# Minibinder mutations against an HTH hxlR-type protein

The target is an HTH hxlR-type domain-containing protein from Sphingomonadaceae.

Target sequence: MSPSDRAFSSGVTTPRDPLGLLEGRWILQILLRLKDNDLRFSDLRAALPAISANVLAQRMRDLEAAGLVRRLYLPPPAASQVYALAPSADSLRPALEYLAHWRARHRARAHQEPA

Starting binder sequence: SEEEKEALIKELMETYEEAIKKAEEEGDTEKAKIYKMGKKIMKKFIKEFPDEIEEEPLRAAIAALKEPLQ

Modelled complex:
């Protein structure tokens, strides 16, 4: 299988097909971070230091469009916007929990194999 | 055991199909799509890392999927 033979386009979101979205770089990492915590944009950037602000912003727009992520506005004194898993993403939680468990186990073995 | 893991994988896939069907019957196409996403994630993981499959996390995933079906 050759990536160069696909209609693959780096930086271009696929149609609103959720399965194509999950194959995008960073998508699962973002979802795993939001599984347990509501995070500001800056928190996500700090957690994923290799992602550029422009790419992260696009990923967040894609996740919102797919119904997996929503924005919440925290009341004072925080008075800030955070991202959270959308309620409809509850259907995805069993898979995310499984992946989080597997990732934690691999880190504990100290010789994590690339996925 | 390997036989139990295979049975749990089959049960997991069947449970996803039930969740998808129920969401479709309720007219909740968004929920059905998201269950399909979860099913594909799990199928891909099982295919790519068959030696990393553990029974207890599979049982937990099945239980979580079944809770809204009851």
């Amino acid at each position: 299988m050759s990536p160069s033979d696909r209609a693959f386009s780096s930086g271009v979101t696929t149609p609103r097909d959720p399965l194509g979205l999950l194959e995008g770089r960073w998508i699962l990492q973002i979802l795993l971070r939001l599984k347990d915590n509501d995070l500001r944009f800056s928190d996500l950037r700090a957690a994923l230091p290799a992602i550029s602000a422009n790419v992260l912003a696009q990923r967040m727009r894609d996740l919102e469009a797919a119904g997996l992520v929503r924005r919440l506005y925290l009341p004072p004194p925080a008075a800030s916007q955070v991202y959270a898993l959308a309620p409809s993403a509850d259907s995805l939680r069993p898979a995310l929990e499984y992946l989080a468990h597997w990732r934690a186990r691999h880190r504990a073995r100290a010789h994590q194999e690339p996925a | 055991s390997e036989e139990e893991k295979e049975a749990l994988i089959k049960e997991l896939m069947e449970t996803y199909e039930e969740a998808i069907k129920k969401a479709e019957e309720e007219g909740d196409t968004e929920k059905a799509k998201i269950y399909k996403m979860g099913k594909k994630i799990m199928k891909k993981f099982i295919k790519e890392f068959p030696d990393e499959i553990e029974e207890e996390p599979l049982r937990a995933a099945i239980a979580a999927l079944k809770e809204p079906l009851q």

All structures and outcomes here are computed predictions, not measurements.

## Tryptophan in place of Phe45

Would this mutant bind the target better or worse than its parent sequence, the starting binder?

Result: Far worse, by prediction. On the binder's second helix, Phe45 sits against the target's Tyr98, Leu99 and Trp102. With tryptophan, the binder cannot be placed reliably, suggesting that this hydrophobic patch has no room for the larger ring. Phe45 stays.

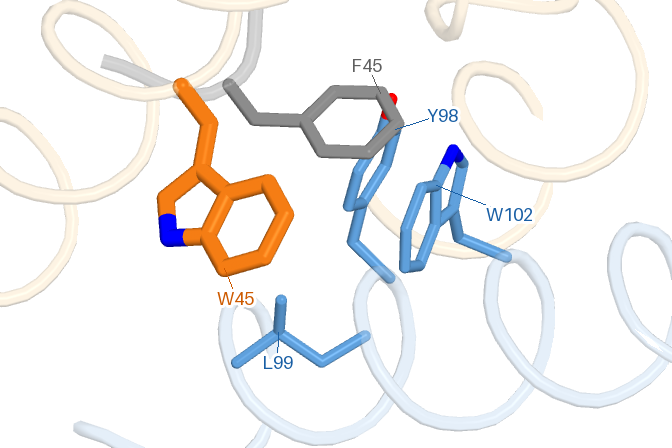
Tryptophan in place of Phe45 beside target Tyr98, Leu99 and Trp102, with the old side chain gray, the new one orange and target residues blue. In every panel, a dashed line is a polar contact in that particular model; the text goes by what most predictions agree on, which may be fewer bonds.

## Aspartate in place of Glu54, lysine in place of Leu58

If the binder carried both mutations, would binding get stronger?

Result: No, it is predicted to weaken. In the parent sequence, loop residue Glu54 forms a salt bridge with target Arg105, and Leu58 on the third helix touches target Tyr98. The mutant's position is uncertain. A shorter acid, a lost hydrophobic side chain or both could be responsible, and neither mutation is kept.

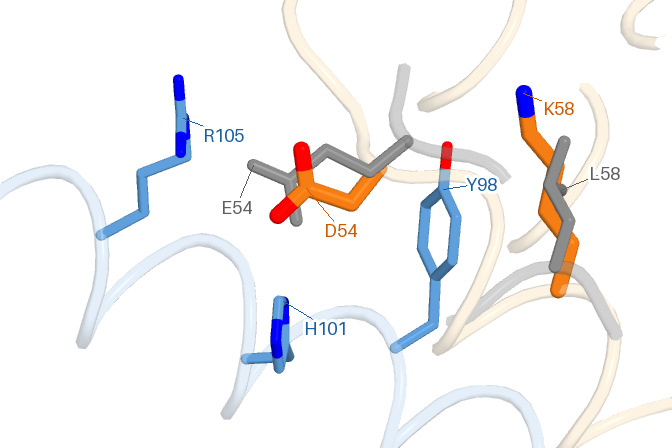
Aspartate in place of Glu54 and lysine in place of Leu58, with target Tyr98, His101 and Arg105.

## Arginine in place of Phe49

Where does this mutant land relative to the parent sequence?

Result: Above it in predicted binding. Phe49, in a binder loop, has no consistent partner, whereas arginine lies against target Trp102, perhaps because its cation suits the aromatic ring. Binder Glu52 gains a hydrogen bond to that tryptophan, and target Arg109 switches its salt bridge from binder Glu52 to Glu54. This mutant becomes the parent sequence.

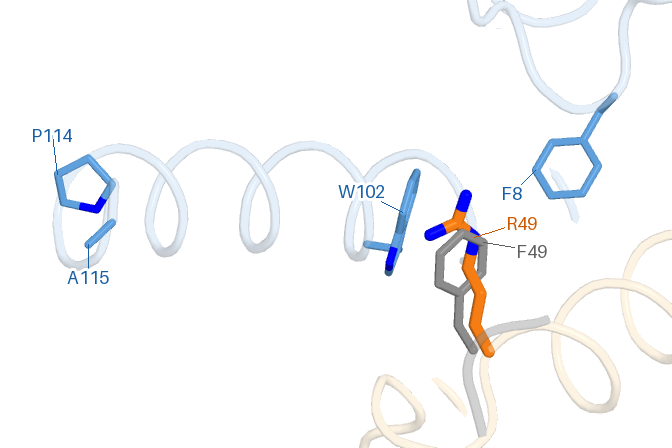
Arginine in place of Phe49, with target Phe8, Trp102, Pro114 and Ala115.

## Asparagine in place of Tyr35

Is this mutation worth making in the binder?

Result: Probably not; predicted binding falls steeply. Tyr35 on the second helix rests against target Ser91, and the mutant has no dependable bound arrangement. Small, polar asparagine probably cannot replace the ring's broad packing surface. Tyr35 stays.

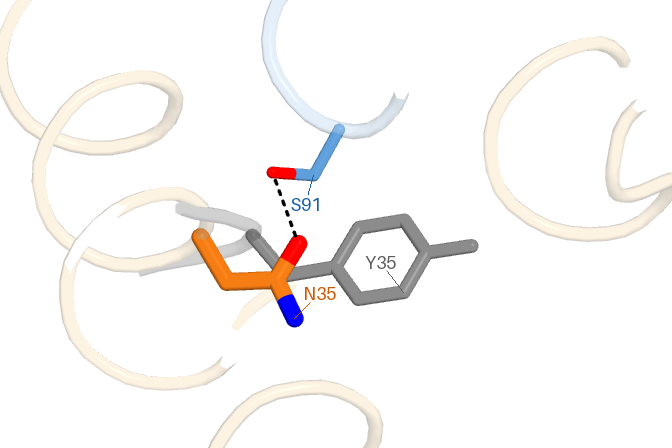
Asparagine in place of Tyr35, with target Ser91.

## Aspartate in place of Tyr16

This mutation would impair recognition of the target: true or false?

Result: True, and severely, in the prediction. Tyr16 on the binder's first helix only grazes target Pro94 and Ala95, and aspartate makes no lasting contact. The binder shifts, separating its Ile41 from target Leu99 and breaking its Lys44 salt bridge with target Glu23. Tyr16 is retained; it may brace the helices that form the interface.

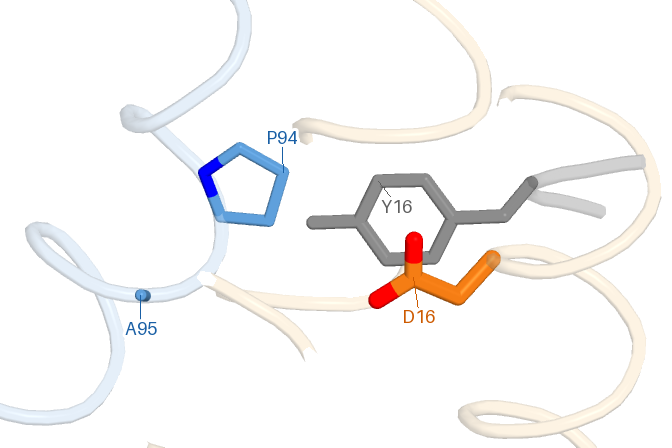
Aspartate in place of Tyr16, with target Pro94 and Ala95.

## Glutamate in place of Leu58

Would this mutant bind better or worse than the parent sequence?

Result: Worse, as modelled. Glutamate still touches target Tyr98 and adds a hydrogen bond to it, while binder Lys40 reaches target Leu22. However, binder Lys44 loses its salt bridge and binder Glu52 its packing against target Trp102. The new bond may not repay the cost of partly burying a charge. Leu58 stays.

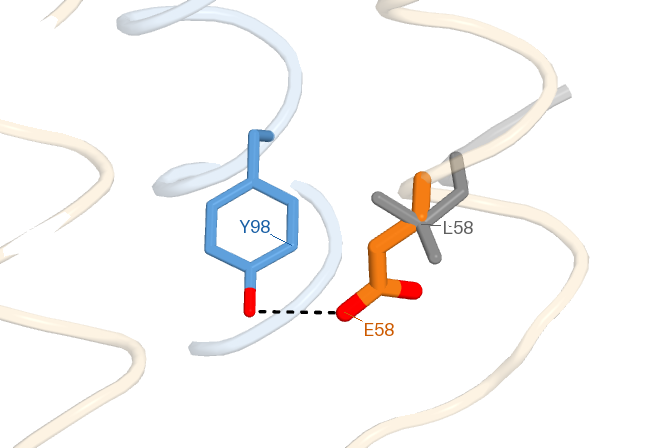
Glutamate in place of Leu58, with target Tyr98.

## Tryptophan in place of Ile53

If the binder carried this mutation, would it hold the target more tightly?

Result: No, much weaker binding is predicted. Loop residue Ile53 only brushes target Tyr98, yet tryptophan leaves the complex poorly defined. That slight contact does not explain the loss, though a bulky ring might distort the loop. Ile53 stays.

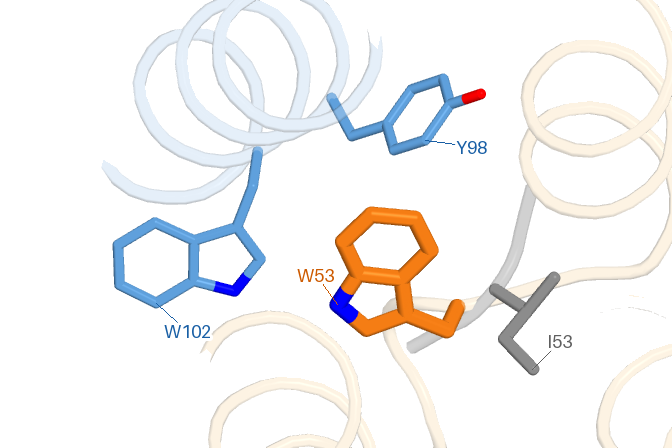
Tryptophan in place of Ile53, with target Tyr98 and Trp102.

## Arginine in place of Pro57

Where does this mutant rank against the parent sequence?

Result: Below it in computed binding. Like Pro57 on the binder's third helix, arginine touches target Tyr98 and His101. Two salt bridges disappear, from binder Lys44 to target Glu23 and from binder Glu54 to target Arg109. Positive charge may be unwelcome near the target's arginines, or proline's rigidity may help. Pro57 stays.

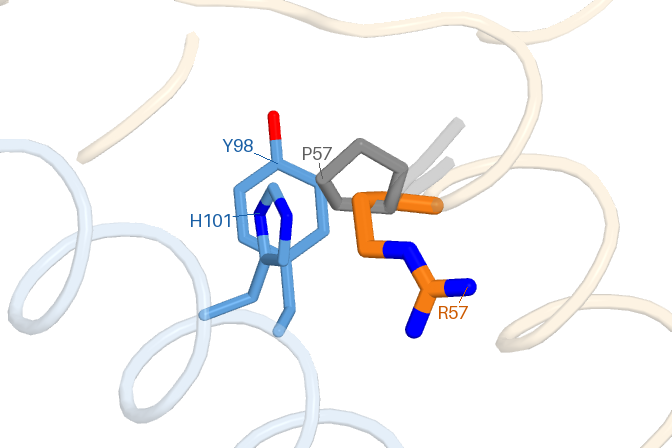
Arginine in place of Pro57, with target Tyr98 and His101.

## Tyrosine in place of Ile53

Is this change to the binder's loop worthwhile?

Result: Probably not; a large drop in binding is predicted. As with tryptophan, no trustworthy placement emerges. Isoleucine has little contact with target Tyr98 to lose, so the two results suggest that large aromatic rings fit poorly here. The parent sequence is unchanged.

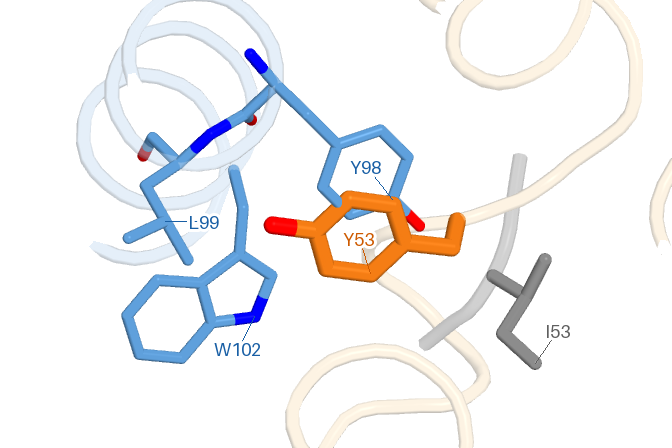
Tyrosine in place of Ile53, overlaid on the parent sequence's pose, with target Tyr98, Leu99 and Trp102.

## Arginine in place of Glu52

This mutation would improve recognition of the target: true or false?

Result: False; predicted recognition is greatly impaired. Glu52 in the binder's loop touches and hydrogen-bonds to target Trp102, while the mutant's placement is unresolved. Arginine adds bulk and reverses the charge near target Arg109, which plausibly repels it. Glu52 stays.

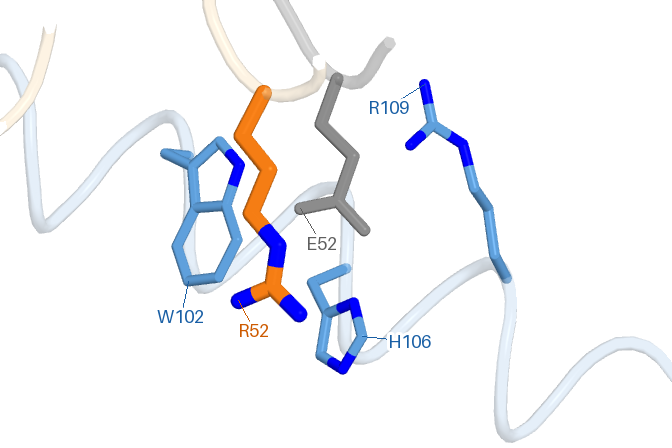
Arginine in place of Glu52, with target Trp102, His106 and Arg109.

## Alanine in place of Lys40, histidine in place of Arg49

Would this double mutant bind better or worse than the parent sequence?

Result: Better, by prediction. On the second helix, alanine keeps lysine's contact with target Leu19, and histidine keeps arginine's with target Trp102. Binder Met37 gains target Leu21, although the salt bridges from binder Lys44 to target Glu23 and binder Glu54 to target Arg109 are lost. Alanine may suit the leucine-rich surface, but this pair alone cannot assign credit. Both mutations are carried forward.

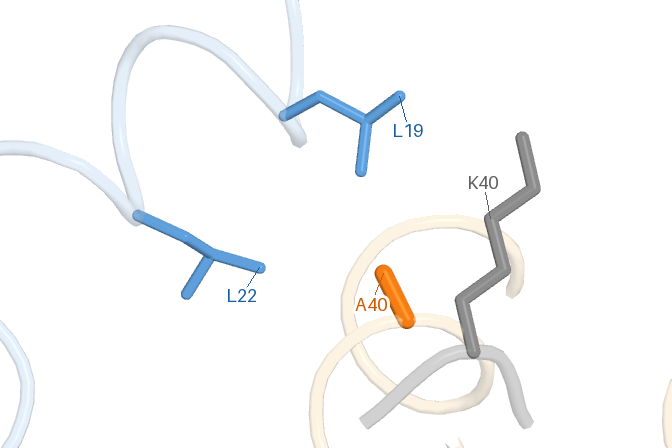
Alanine in place of Lys40, with target Leu19 and Leu22.

## Arginine in place of His49

If the binder carried arginine here again, would binding get stronger?

Result: No, predicted binding stays about the same. Either side chain rests on target Trp102. Since the two are interchangeable with Ala40 present, the preceding gain probably comes from the alanine. His49 stays.

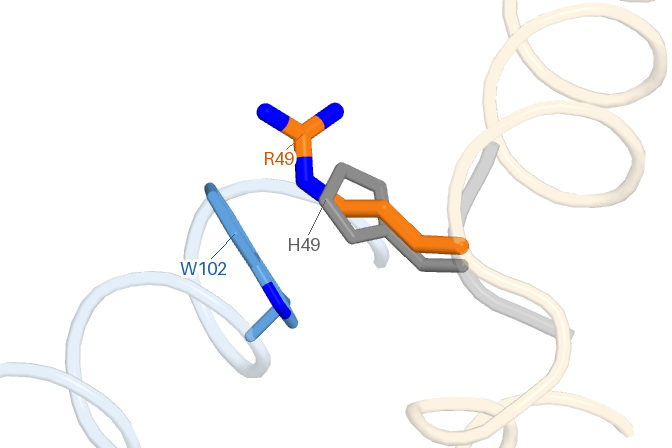
Arginine in place of His49, with target Trp102.

## Tyrosine in place of Glu52

Where does this mutant land relative to the parent sequence?

Result: Below it, as modelled. In the current parent sequence, Glu52 hydrogen-bonds to target Trp102 and forms a salt bridge with target Arg109. Tyrosine touches the target's Trp102, His106 and Arg109 and hydrogen-bonds to the last. Broader contact apparently does not make up for the acid's interactions, and Glu52 is retained.

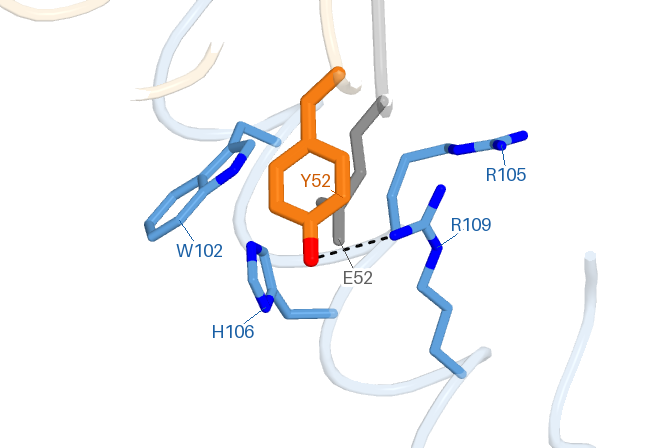
Tyrosine in place of Glu52, with target Trp102, Arg105, His106 and Arg109.

## Lysine in place of Met37, valine in place of Leu65

Is this pair worth adding to the binder?

Result: Probably not; binding is predicted to fall. Met37 on the second helix nestles among target Pro18, Leu21, Leu22 and Leu68, whereas lysine meets target Ser91 instead. The binder shifts, and its Ile34 leaves target Leu68, Ser88 and Leu92 for Asp90. Valine keeps the third helix's contact with target Pro94. A charge in the hydrophobic patch is a plausible cause, but neither mutation is tested alone. Both are dropped.

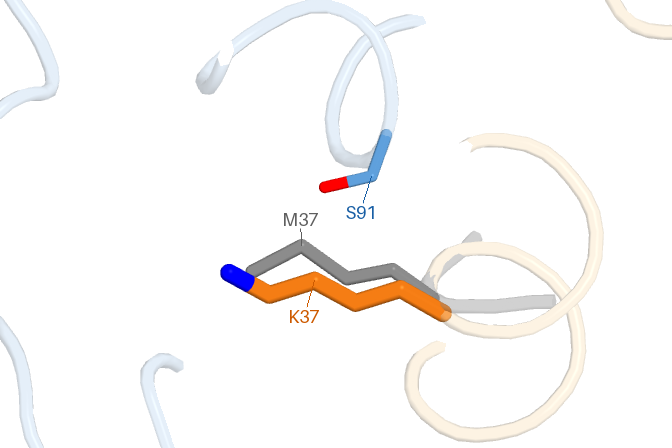
Lysine in place of Met37, with the old binder overlaid on the new pose beside target Ser91.

## Phenylalanine in place of Leu65

This mutation would impair recognition of the target: true or false?

Result: True, according to the prediction. Both side chains touch target Pro94. Binder Glu52 gains hydrogen bonds, but binder Met37 loses target Leu21, and binder Ile41 loses target Ala95 and Leu99. The larger ring may lever the second helix away from its hydrophobic partners. Leu65 stays.

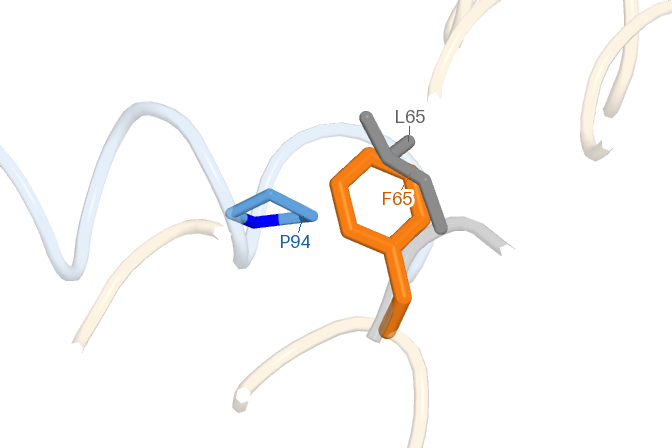
Phenylalanine in place of Leu65, with target Pro94.

## Tryptophan in place of Glu52

Would this mutant bind better or worse than the parent sequence?

Result: Far worse, as computed. The mutation removes the binder carboxylate that engages target Trp102 and Arg109, and no reliable complex emerges. Together with arginine and tyrosine, this suggests that the position prefers an acid to a larger neutral or positive side chain. Glu52 stays.

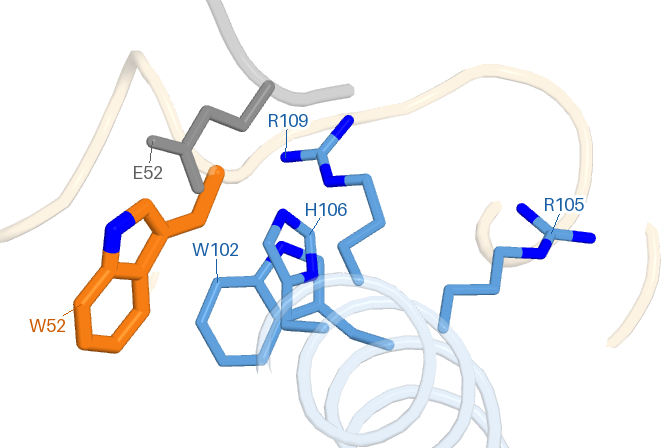
Tryptophan in place of Glu52, with target Trp102, Arg105, His106 and Arg109.

## Leucine in place of Glu30

If the binder carried this mutation, would binding get stronger?

Result: Yes, it is predicted to strengthen. Glu30 on the second helix only skims target Ala66 and Gly67, whereas leucine settles against target Ser88. Binder Met37 loses target Leu21, but leucine may extend the nonpolar face beside binder Ile34 and sheds water more easily than an acid. This mutant becomes the parent sequence.

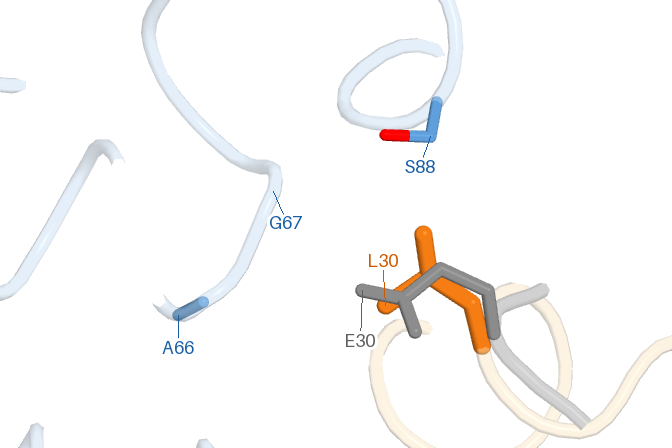
Leucine in place of Glu30, with target Ala66, Gly67 and Ser88.

## Leucine in place of Glu54, aspartate in place of Pro57

Where does this double mutant rank against the parent sequence?

Result: On par in predicted binding. Leucine still touches target Arg105 but gives up glutamate's salt bridge to it and hydrogen bond to target His101. Aspartate keeps proline's contact with target Tyr98, loses that with His101 and forms its own salt bridge to Arg105. Relocating the acid may offset the losses. Neither mutation is kept.

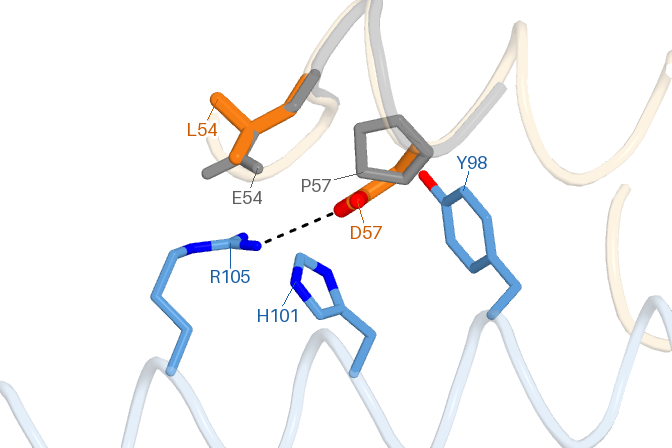
Leucine in place of Glu54 and aspartate in place of Pro57, with target Tyr98, His101 and Arg105.

## Leu30, Ala40 and His49 together

The best design overall has leucine in place of Glu30, alanine in place of Lys40 and histidine in place of Phe49. Its predicted binding is far better than the starting binder's, and its interface is modelled with confidence.

Final binder sequence: SEEEKEALIKELMETYEEAIKKAEEEGDTLKAKIYKMGKAIMKKFIKEHPDEIEEEPLRAAIAALKEPLQ

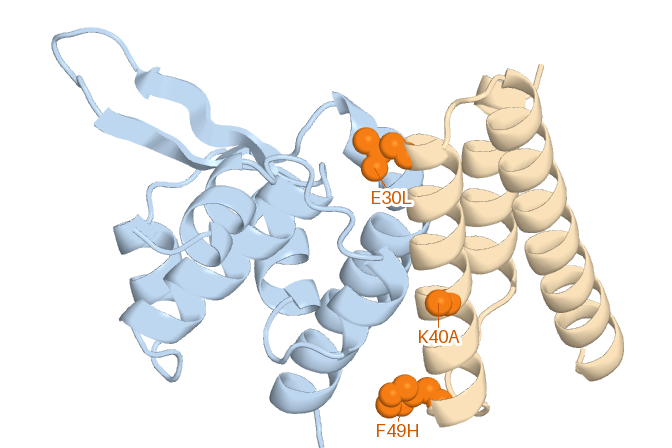
The final complex, with the target pale blue, the binder pale orange and side chains that differ from the start as orange spheres.

## What this target wants from a binder

The predictions favor a largely hydrophobic second helix. Binder Ile34, Met37 and Ile41 cover the target's leucine-rich surface, including Leu22, Leu68 and Leu92, while binder Met42 and Phe45 meet the stretch from target Ala95 to Trp102. Around that core, the binder does best with leucine at 30, tyrosine at 35 and alanine at 40. On its third helix, leucines at 58 and 65 suit target Tyr98 and Pro94.

In the binder's loop, the predictions favor histidine or arginine at 49 against target Trp102, and glutamate at 52 near target Trp102 and Arg109. The acid facing target Arg105 can apparently come from binder position 54 or 57.

They disfavor larger rings at binder positions 45, 52, 53 and 65, arginine at 52 or 57, charge at 58 and probably 37, and small polar replacements for Tyr16 or Tyr35. Even binder residues that scarcely reach the target, such as Tyr16 and Ile53, can matter greatly to predicted binding.